Substitutions in a minibinder against a deaminase-like protein

The target is the 2-iminobutanoate/2-iminopropanoate deaminase-like protein from Endopterygota.

Target sequence: MAVTKRNIISCCVAPPTGPYSHAVLADNVVYVSGTFGIDRRTGEFVCGGTGEEFRQALRNMRTVLKEAGSDFDKVVKVNIILRNMKDLCIINNIYKEYFYELPYPARTIHQGKLPMSAAVEIEAVALSGPVDLGE

Starting binder sequence: SKEAEIAALEAEQRALFAELEALGGSARTLRVLQVFWNAYQVWKAQGQRQEDLIKYLRALIEYIREFIAEAEADSDSDDGRRRRN

The predicted pose of the binder on its target:
């Protein structure tokens, strides 16, 4: 049986800065690209430091997830890259505001150099469509 | 046909962008909208599904119309205040 693949593009978030789509929907699995705290009206990172960049990145990611028939409650894996691990506490506090439904998804956080002086990047793997959590 | 619909939407996008430019849309706003248009062109050249291109174009047109409405509201407000003053 053939699998399906659909590249997700959205005009409701800033366009990718390179040769990638916002996400790819493969059958019922959404692979969300690295997402930054960019304001689509200005094309620039939001002001206010790492926490504000992360809030915007999460809002951008939610938009992409919804375009793919998903949302935060269907995320199964999160990868976060922080420019500076000193911000881990700030990131965790904000993260809980968005990933507040239990159980939490699997997660990895790394410190790394990011393009364009970004303070944080988030990517996710999620399920699309109805999800049966019990059986 | 989907090709015809895409061509019509592309033409509409060009007309609305020109209208916004004529209304005095800021250089930043026009540059940002150009980035969205350039991304569309890249995806189209890479063979993105026509249904997705149509959806994107409709959303881009709506976005440009939001800026046009903002520019018209600012202009009408300024004109109204000047006439009243």
């Amino acid at each position: 049986m053939a699998v399906t693949k659909r590249n997700i593009i959205s005009c409701c978030v800033a366009p990718p800065t390179g040769p990638y789509s916002h996400a790819v929907l493969a059958d019922n699995v959404v692979y969300v690209s690295g997402t930054f705290g960019i304001d689509r009206r200005t094309g620039e990172f939001v002001c206010g430091g790492t926490g504000e960049e992360f809030r915007q990145a999460l809002r951008n990611m939610r938009t992409v997830l919804k375009e793919a028939g998903s949302d935060f409650d269907k995320v199964v894996k999160v990868n976060i890259i922080l420019r500076n691990m000193k911000d881990l506490c700030i990131i965790n506090n904000i993260y809980k505001e968005y990933f507040y439904e239990l159980p939490y998804p699997a997660r990895t956080i790394h410190q790394g150099k990011l393009p364009m002086s970004a303070a944080v990047e988030i990517e996710a793997v999620a399920l699309s469509g109805p999800v049966d959590l019990g059986e | 046909s989907k090709e015809a619909e895409i061509a019509a939407l592309e033409a509409e996008q060009r007309a609305l962008f020109a209208e916004l430019e004529a209304l005095g849309g800021s250089a930043r706003t026009l540059r940002v909208l150009q980035v969205f248009w350039n991304a569309y062109q890249v995806w189209k050249a890479q063979g993105q599904r026509q249904e997705d291109l149509i959806k994107y174009l409709r959303a881009l047109i709506e976005y440009i119309r939001e800026f046009i409405a903002e520019a018209e509201a600012d202009s009408d407000s300024d004109d109204g205040r000047r006439r009243r003053n």

All structures and outcomes here are computed predictions, and none has been confirmed by experiment.

With the binder's arginine 49 changed to aspartate and phenylalanine 67 to histidine, the interface is predicted to become far weaker. In the starting design, Phe67 on helix 3 lies against target Arg41, while loop residue Arg49 only grazes target Arg6. The mutant cannot be placed reliably on the target. Losing the nonpolar ring is a plausible cause, but the two effects cannot be separated, and the starting design remains the parent sequence.

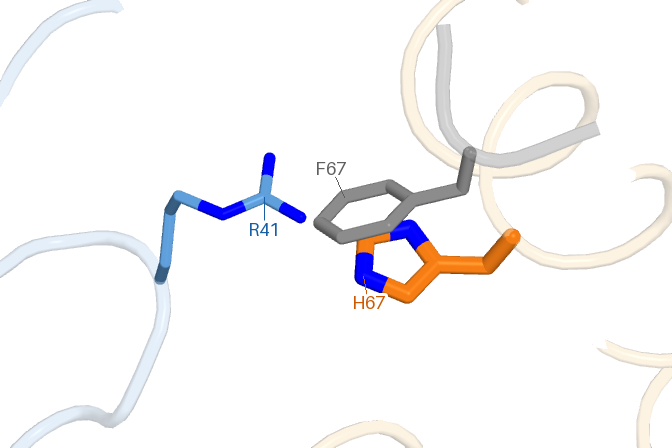
Phenylalanine 67 to histidine beside target Arg41, with the old side chain gray, the new one orange and target residues blue. Each close-up shows one of several predicted models, with close polar atoms joined by dashes; the discussion ignores those that don't recur across predictions.

In the predictions, changing aspartate 52 to valine and leucine 60 to threonine appears to compromise binding severely. The parent's Asp52 forms a salt bridge with target Arg6, and its Leu60 rests on target Cys11. Valine has no charge and threonine is shorter and more polar than leucine, so either could explain why no dependable complex emerges.

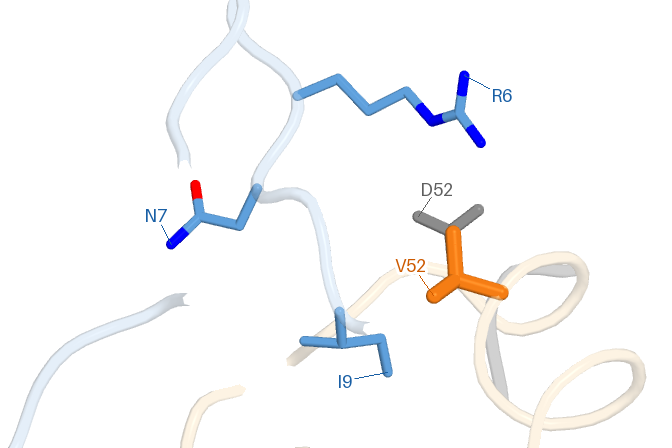
Aspartate 52 to valine, overlaid on the parent's pose, near target Arg6, Asn7 and Ile9.

If phenylalanine 36 to histidine, arginine 49 to methionine and tyrosine 63 to arginine are introduced, the predicted verdict is heavy impairment. The binder's Phe36 normally touches target Cys11, Val13, Pro15 and Arg40, and its Tyr63 also leans on that arginine. The mutant's placement is uncertain, but a polar ring probably suits this largely hydrophobic patch poorly, and a new positive charge may repel target Arg40.

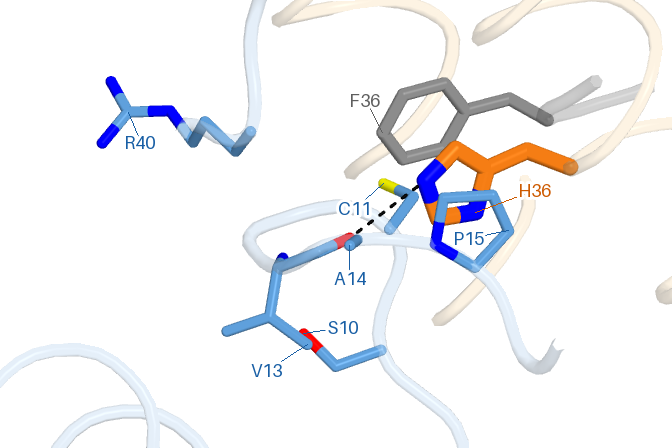
Phenylalanine 36 to histidine among target Cys11, Val13, Pro15 and Arg40.

Under aspartate 52 to methionine and tyrosine 63 to aspartate, the modelled interface becomes much weaker. The pair removes both the charge facing target Arg6 and the ring against target Arg40, and leaves no convincing binding mode. Aspartate could in principle pair with Arg40, but that possibility does not save this mutant.

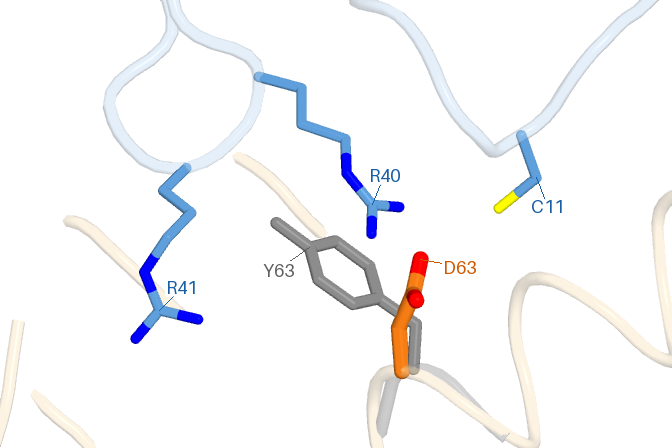
Tyrosine 63 to aspartate, overlaid on the parent's pose, near target Cys11, Arg40 and Arg41.

As modelled, glutamine 48 to aspartate alone appears to damage binding badly. From the binder's loop, Gln48 hydrogen bonds to the backbone of target Asn7 and contacts target Ile9. Aspartate is shorter, charged and lacks the amide donor, so it may fail to replace those contacts in this sequence, though the mutant's position is too uncertain to tell.

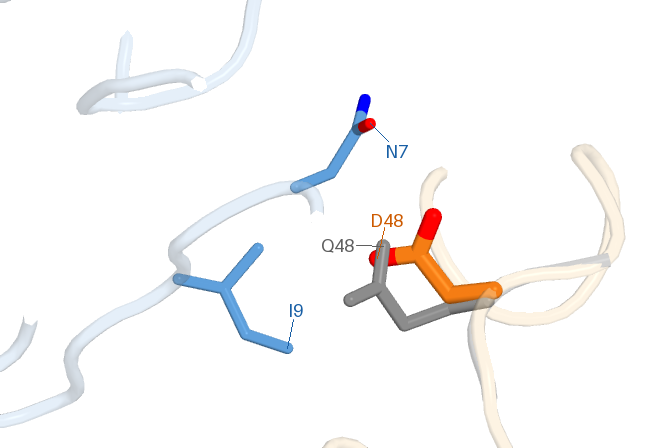
Glutamine 48 to aspartate, overlaid on the parent's pose, beside target Asn7 and Ile9.

If phenylalanine 36 goes to valine, the expected result is impaired binding. Again the binder has no well-defined placement. Valine is hydrophobic but probably too small to span target Cys11, Val13, Pro15 and Arg40, which suggests that this patch needs the breadth of the ring.

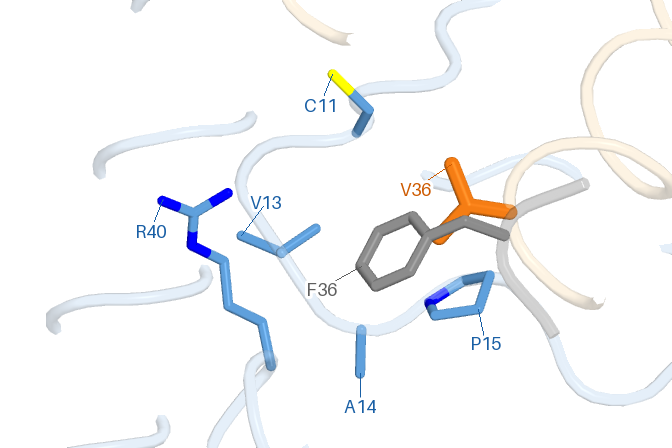
Phenylalanine 36 to valine facing target Cys11, Val13, Pro15 and Arg40.

With arginine 49 to serine, aspartate 52 to proline and alanine 59 to glycine, the predicted interface is neither stronger nor weaker. The binder's Ser49 makes no lasting contact, its Pro52 meets target Ile9 in place of the salt bridge to target Arg6, and its Gly59 only brushes target Cys11. Binder Arg28 and Lys55 also lose their salt bridges to target Glu44 and Glu67, and binder Leu60 leaves Cys11. The contacts do not explain this tolerance, but those salt bridges seem dispensable here. The parent sequence is still unchanged.

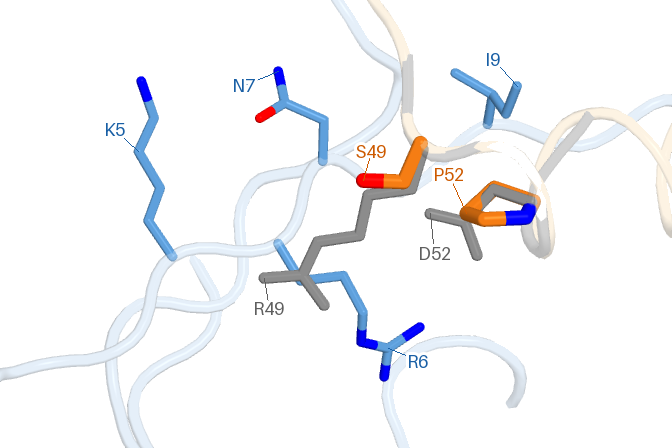
Aspartate 52 to proline and arginine 49 to serine near target Lys5, Arg6, Asn7 and Ile9.

By the calculation, valine 35 to alanine together with alanine 59 to asparagine appears to boost binding. The binder's Ala35 largely withdraws from target Pro15, while its Asn59 keeps the contact with target Cys11 using a larger side chain. Less bulk on helix 2 and more reach from helix 3 may seat the binder better, although neither is tested alone. This mutant becomes the parent sequence.

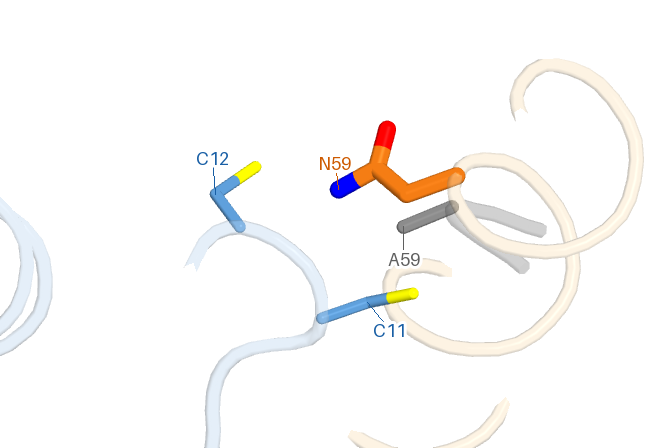
Alanine 59 to asparagine beside target Cys11 and Cys12.

If tyrosine 56 to phenylalanine is introduced, the computed verdict is impairment. Either ring covers target Ile9, Ser10 and Cys11, so the local contacts do not show why the hydroxyl matters. Elsewhere, despite some new contacts, binder Phe36 loses target Arg40 and binder Trp43 loses target Pro16 and His22, which may reflect a poorer overall fit. Tyrosine stays.

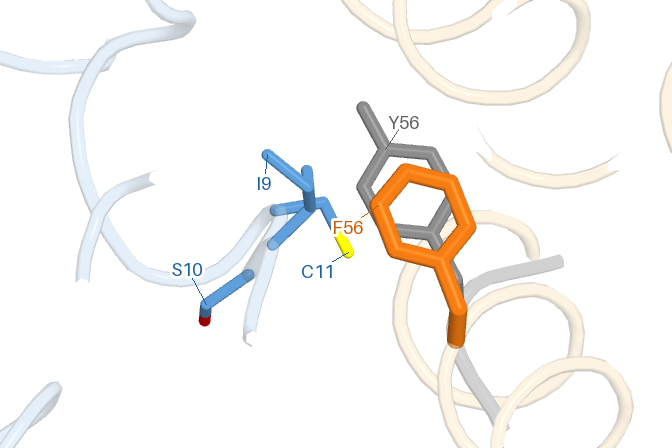
Tyrosine 56 to phenylalanine against target Ile9, Ser10 and Cys11.

Under arginine 28 to glutamine, glutamine 48 to aspartate and tyrosine 63 to leucine, the interface is predicted to become stronger. The binder's Gln28 stays against target Thr42 and adds a hydrogen bond to its backbone. Binder Asp48 hydrogen bonds to target Asn7 but gives up target Ile9, and binder Leu63 keeps the packing against target Arg40 while losing tyrosine's hydrogen bond to the backbone of target Arg41. All three are carried forward. The same aspartate is very harmful alone in the starting design, so its effect presumably depends on the surrounding sequence or is outweighed here.

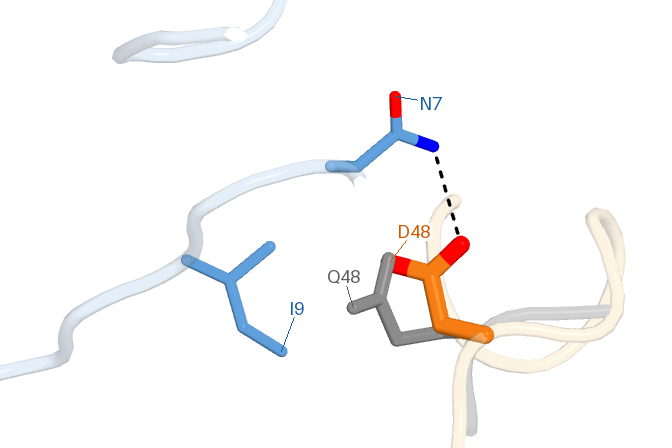
Glutamine 48 to aspartate next to target Asn7 and Ile9.

In the model, combining alanine 35 to phenylalanine, valine 42 to alanine and tryptophan 43 to histidine appears to compromise binding. The binder's Phe35 reaches target Ile9, Pro15 and Pro16, and its His43 hydrogen bonds to the target backbone at Asn7 and Ile9, while position 42 makes no stable contact either way. But the binder shifts, taking its Gln28 off target Thr42 and its Val32 off target Arg41 and Thr42. The new contacts apparently do not repay that loss, and the mutant is dropped.

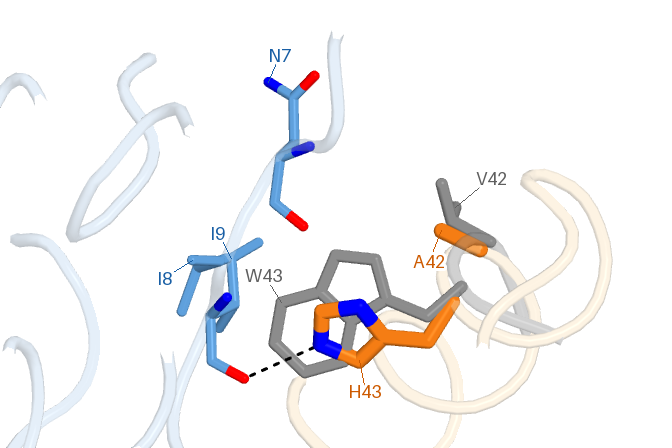
Tryptophan 43 to histidine and valine 42 to alanine, with the old binder overlaid on the new pose, near target Asn7, Ile8 and Ile9.

If phenylalanine 36 goes to leucine and phenylalanine 67 to tyrosine, the prediction is severe impairment. No trustworthy arrangement of the complex is found. Leucine may, like valine, cover the patch around target Val13 poorly, though the added hydroxyl near target Arg41 could share the blame.

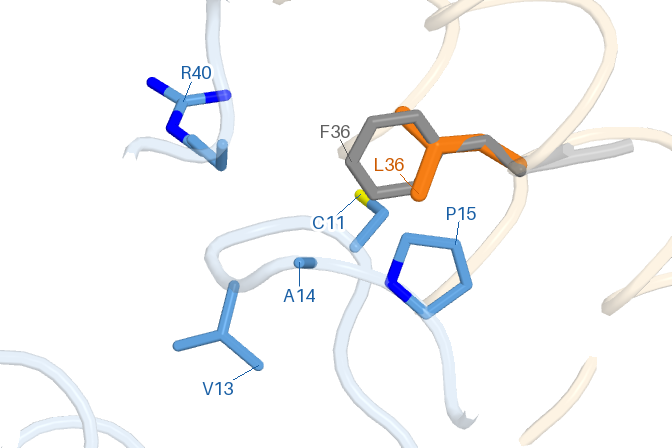
Phenylalanine 36 to leucine among target Cys11, Val13, Ala14, Pro15 and Arg40.

With tryptophan 43 changed to methionine, the computed interface becomes stronger. Methionine keeps the contact with target Ile9 and lets go of target Pro16 and His22. Binder Gln28 gains a hydrogen bond to target Glu44, while a few other contacts lapse, including the one between binder Asp48 and target Asn7. A slimmer, flexible side chain may fit Ile9 more comfortably than a rigid ring, even though it covers less surface. Met43 joins the parent sequence.

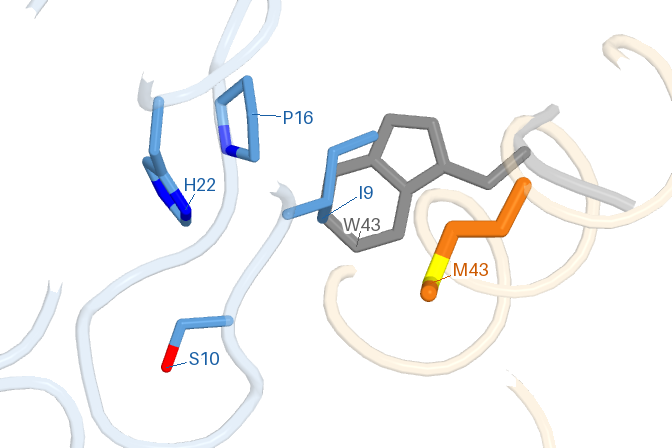
Tryptophan 43 to methionine near target Ile9, Ser10, Pro16 and His22.

According to the prediction, methionine 43 to tyrosine with phenylalanine 67 to asparagine appears to weaken binding. The binder's Tyr43 still meets target Ile9, but its Asn67 no longer holds target Arg41. That loss, or the return of a ring at position 43, seems to outweigh contacts regained with target Asn7, Ala14 and Pro15. Neither substitution is kept.

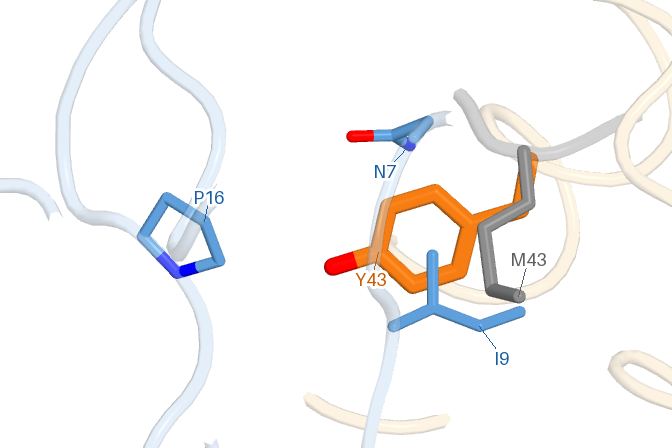
Methionine 43 to tyrosine beside target Asn7, Ile9 and Pro16.

If aspartate 48 to methionine, aspartate 52 to asparagine and asparagine 59 to serine are introduced, binding is expected to suffer. Binder position 48 only skims target Asn7 before and after. The neutral Asn52 loses the salt bridge to target Arg6 and, unlike the earlier proline, finds no other partner, while the shorter Ser59 keeps target Cys11 but loses target Cys12. Either loss could be responsible, and the parent sequence stands.

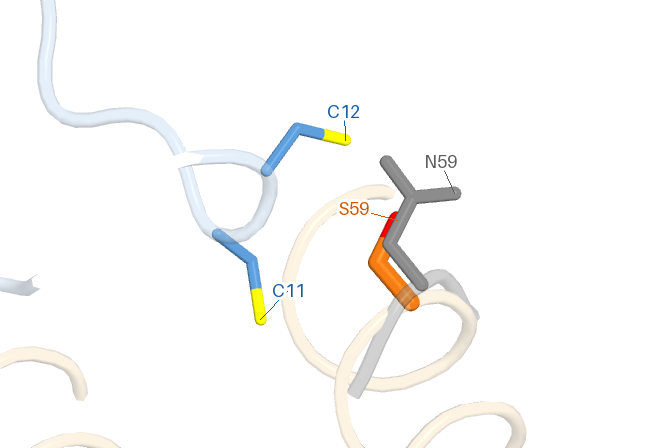
Asparagine 59 to serine facing target Cys11 and Cys12.

Under lysine 55 to arginine, the predicted interface stays about as strong. The binder's lysine has only a glancing contact with target Glu67, and the arginine lies close to the like charge of target Arg6 without evident cost. The position probably contributes little, and lysine is retained.

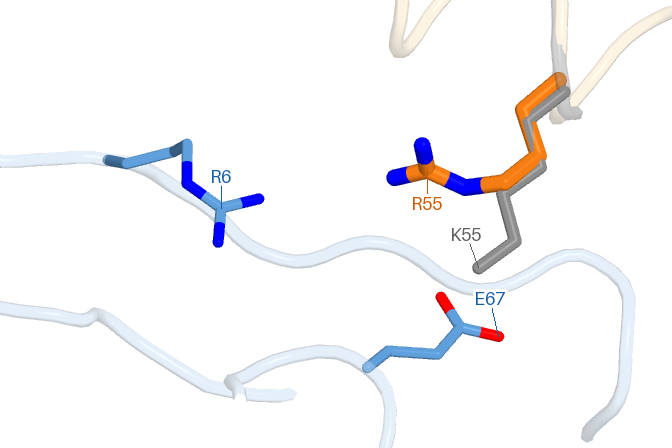
Lysine 55 to arginine with target Arg6 and Glu67.

The best design therefore carries arginine 28 to glutamine, valine 35 to alanine, tryptophan 43 to methionine, glutamine 48 to aspartate, alanine 59 to asparagine and tyrosine 63 to leucine. Its interface is confidently modelled and predicted to be far better than the starting one.

Final binder sequence: SKEAEIAALEAEQRALFAELEALGGSAQTLRVLQAFWNAYQVMKAQGDRQEDLIKYLRNLIELIREFIAEAEADSDSDDGRRRRN

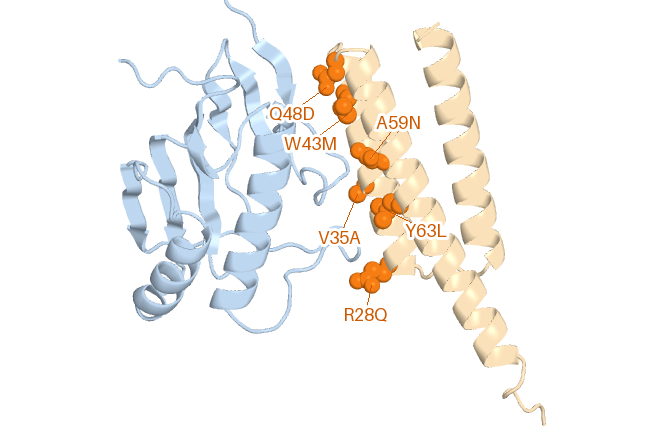
The final complex, with the target pale blue, the binder pale orange and the side chains that differ from the start as orange spheres.

The predictions favor a binder that covers two target loops at once, Ile9 to Pro15 and Arg40 to Glu44. Binder Phe36 bridges them, and every mutant that replaces it does worse. Against the first loop, the favored binder residues are tyrosine at 56, hydroxyl included, a flexible methionine at 43 and leucine at 60, along with a small alanine at 35 paired with asparagine at 59. Against the second, they are the nonpolar Val32, Leu63 and Phe67 and a hydrogen-bonding Gln28. Binder Asp52 pairs with target Arg6, and binder Glu66 and Glu70 with target Arg41, although the first bridge can be traded away and the glutamates are untested.

The predictions argue against shrinking position 36 or stripping the hydroxyl from 56. Less certainly, because the evidence comes from combined substitutions, they also disfavor polar side chains at 36, 60 and 67, charges at 63, and bulk at 35 that may win contacts on one target loop at the expense of the other.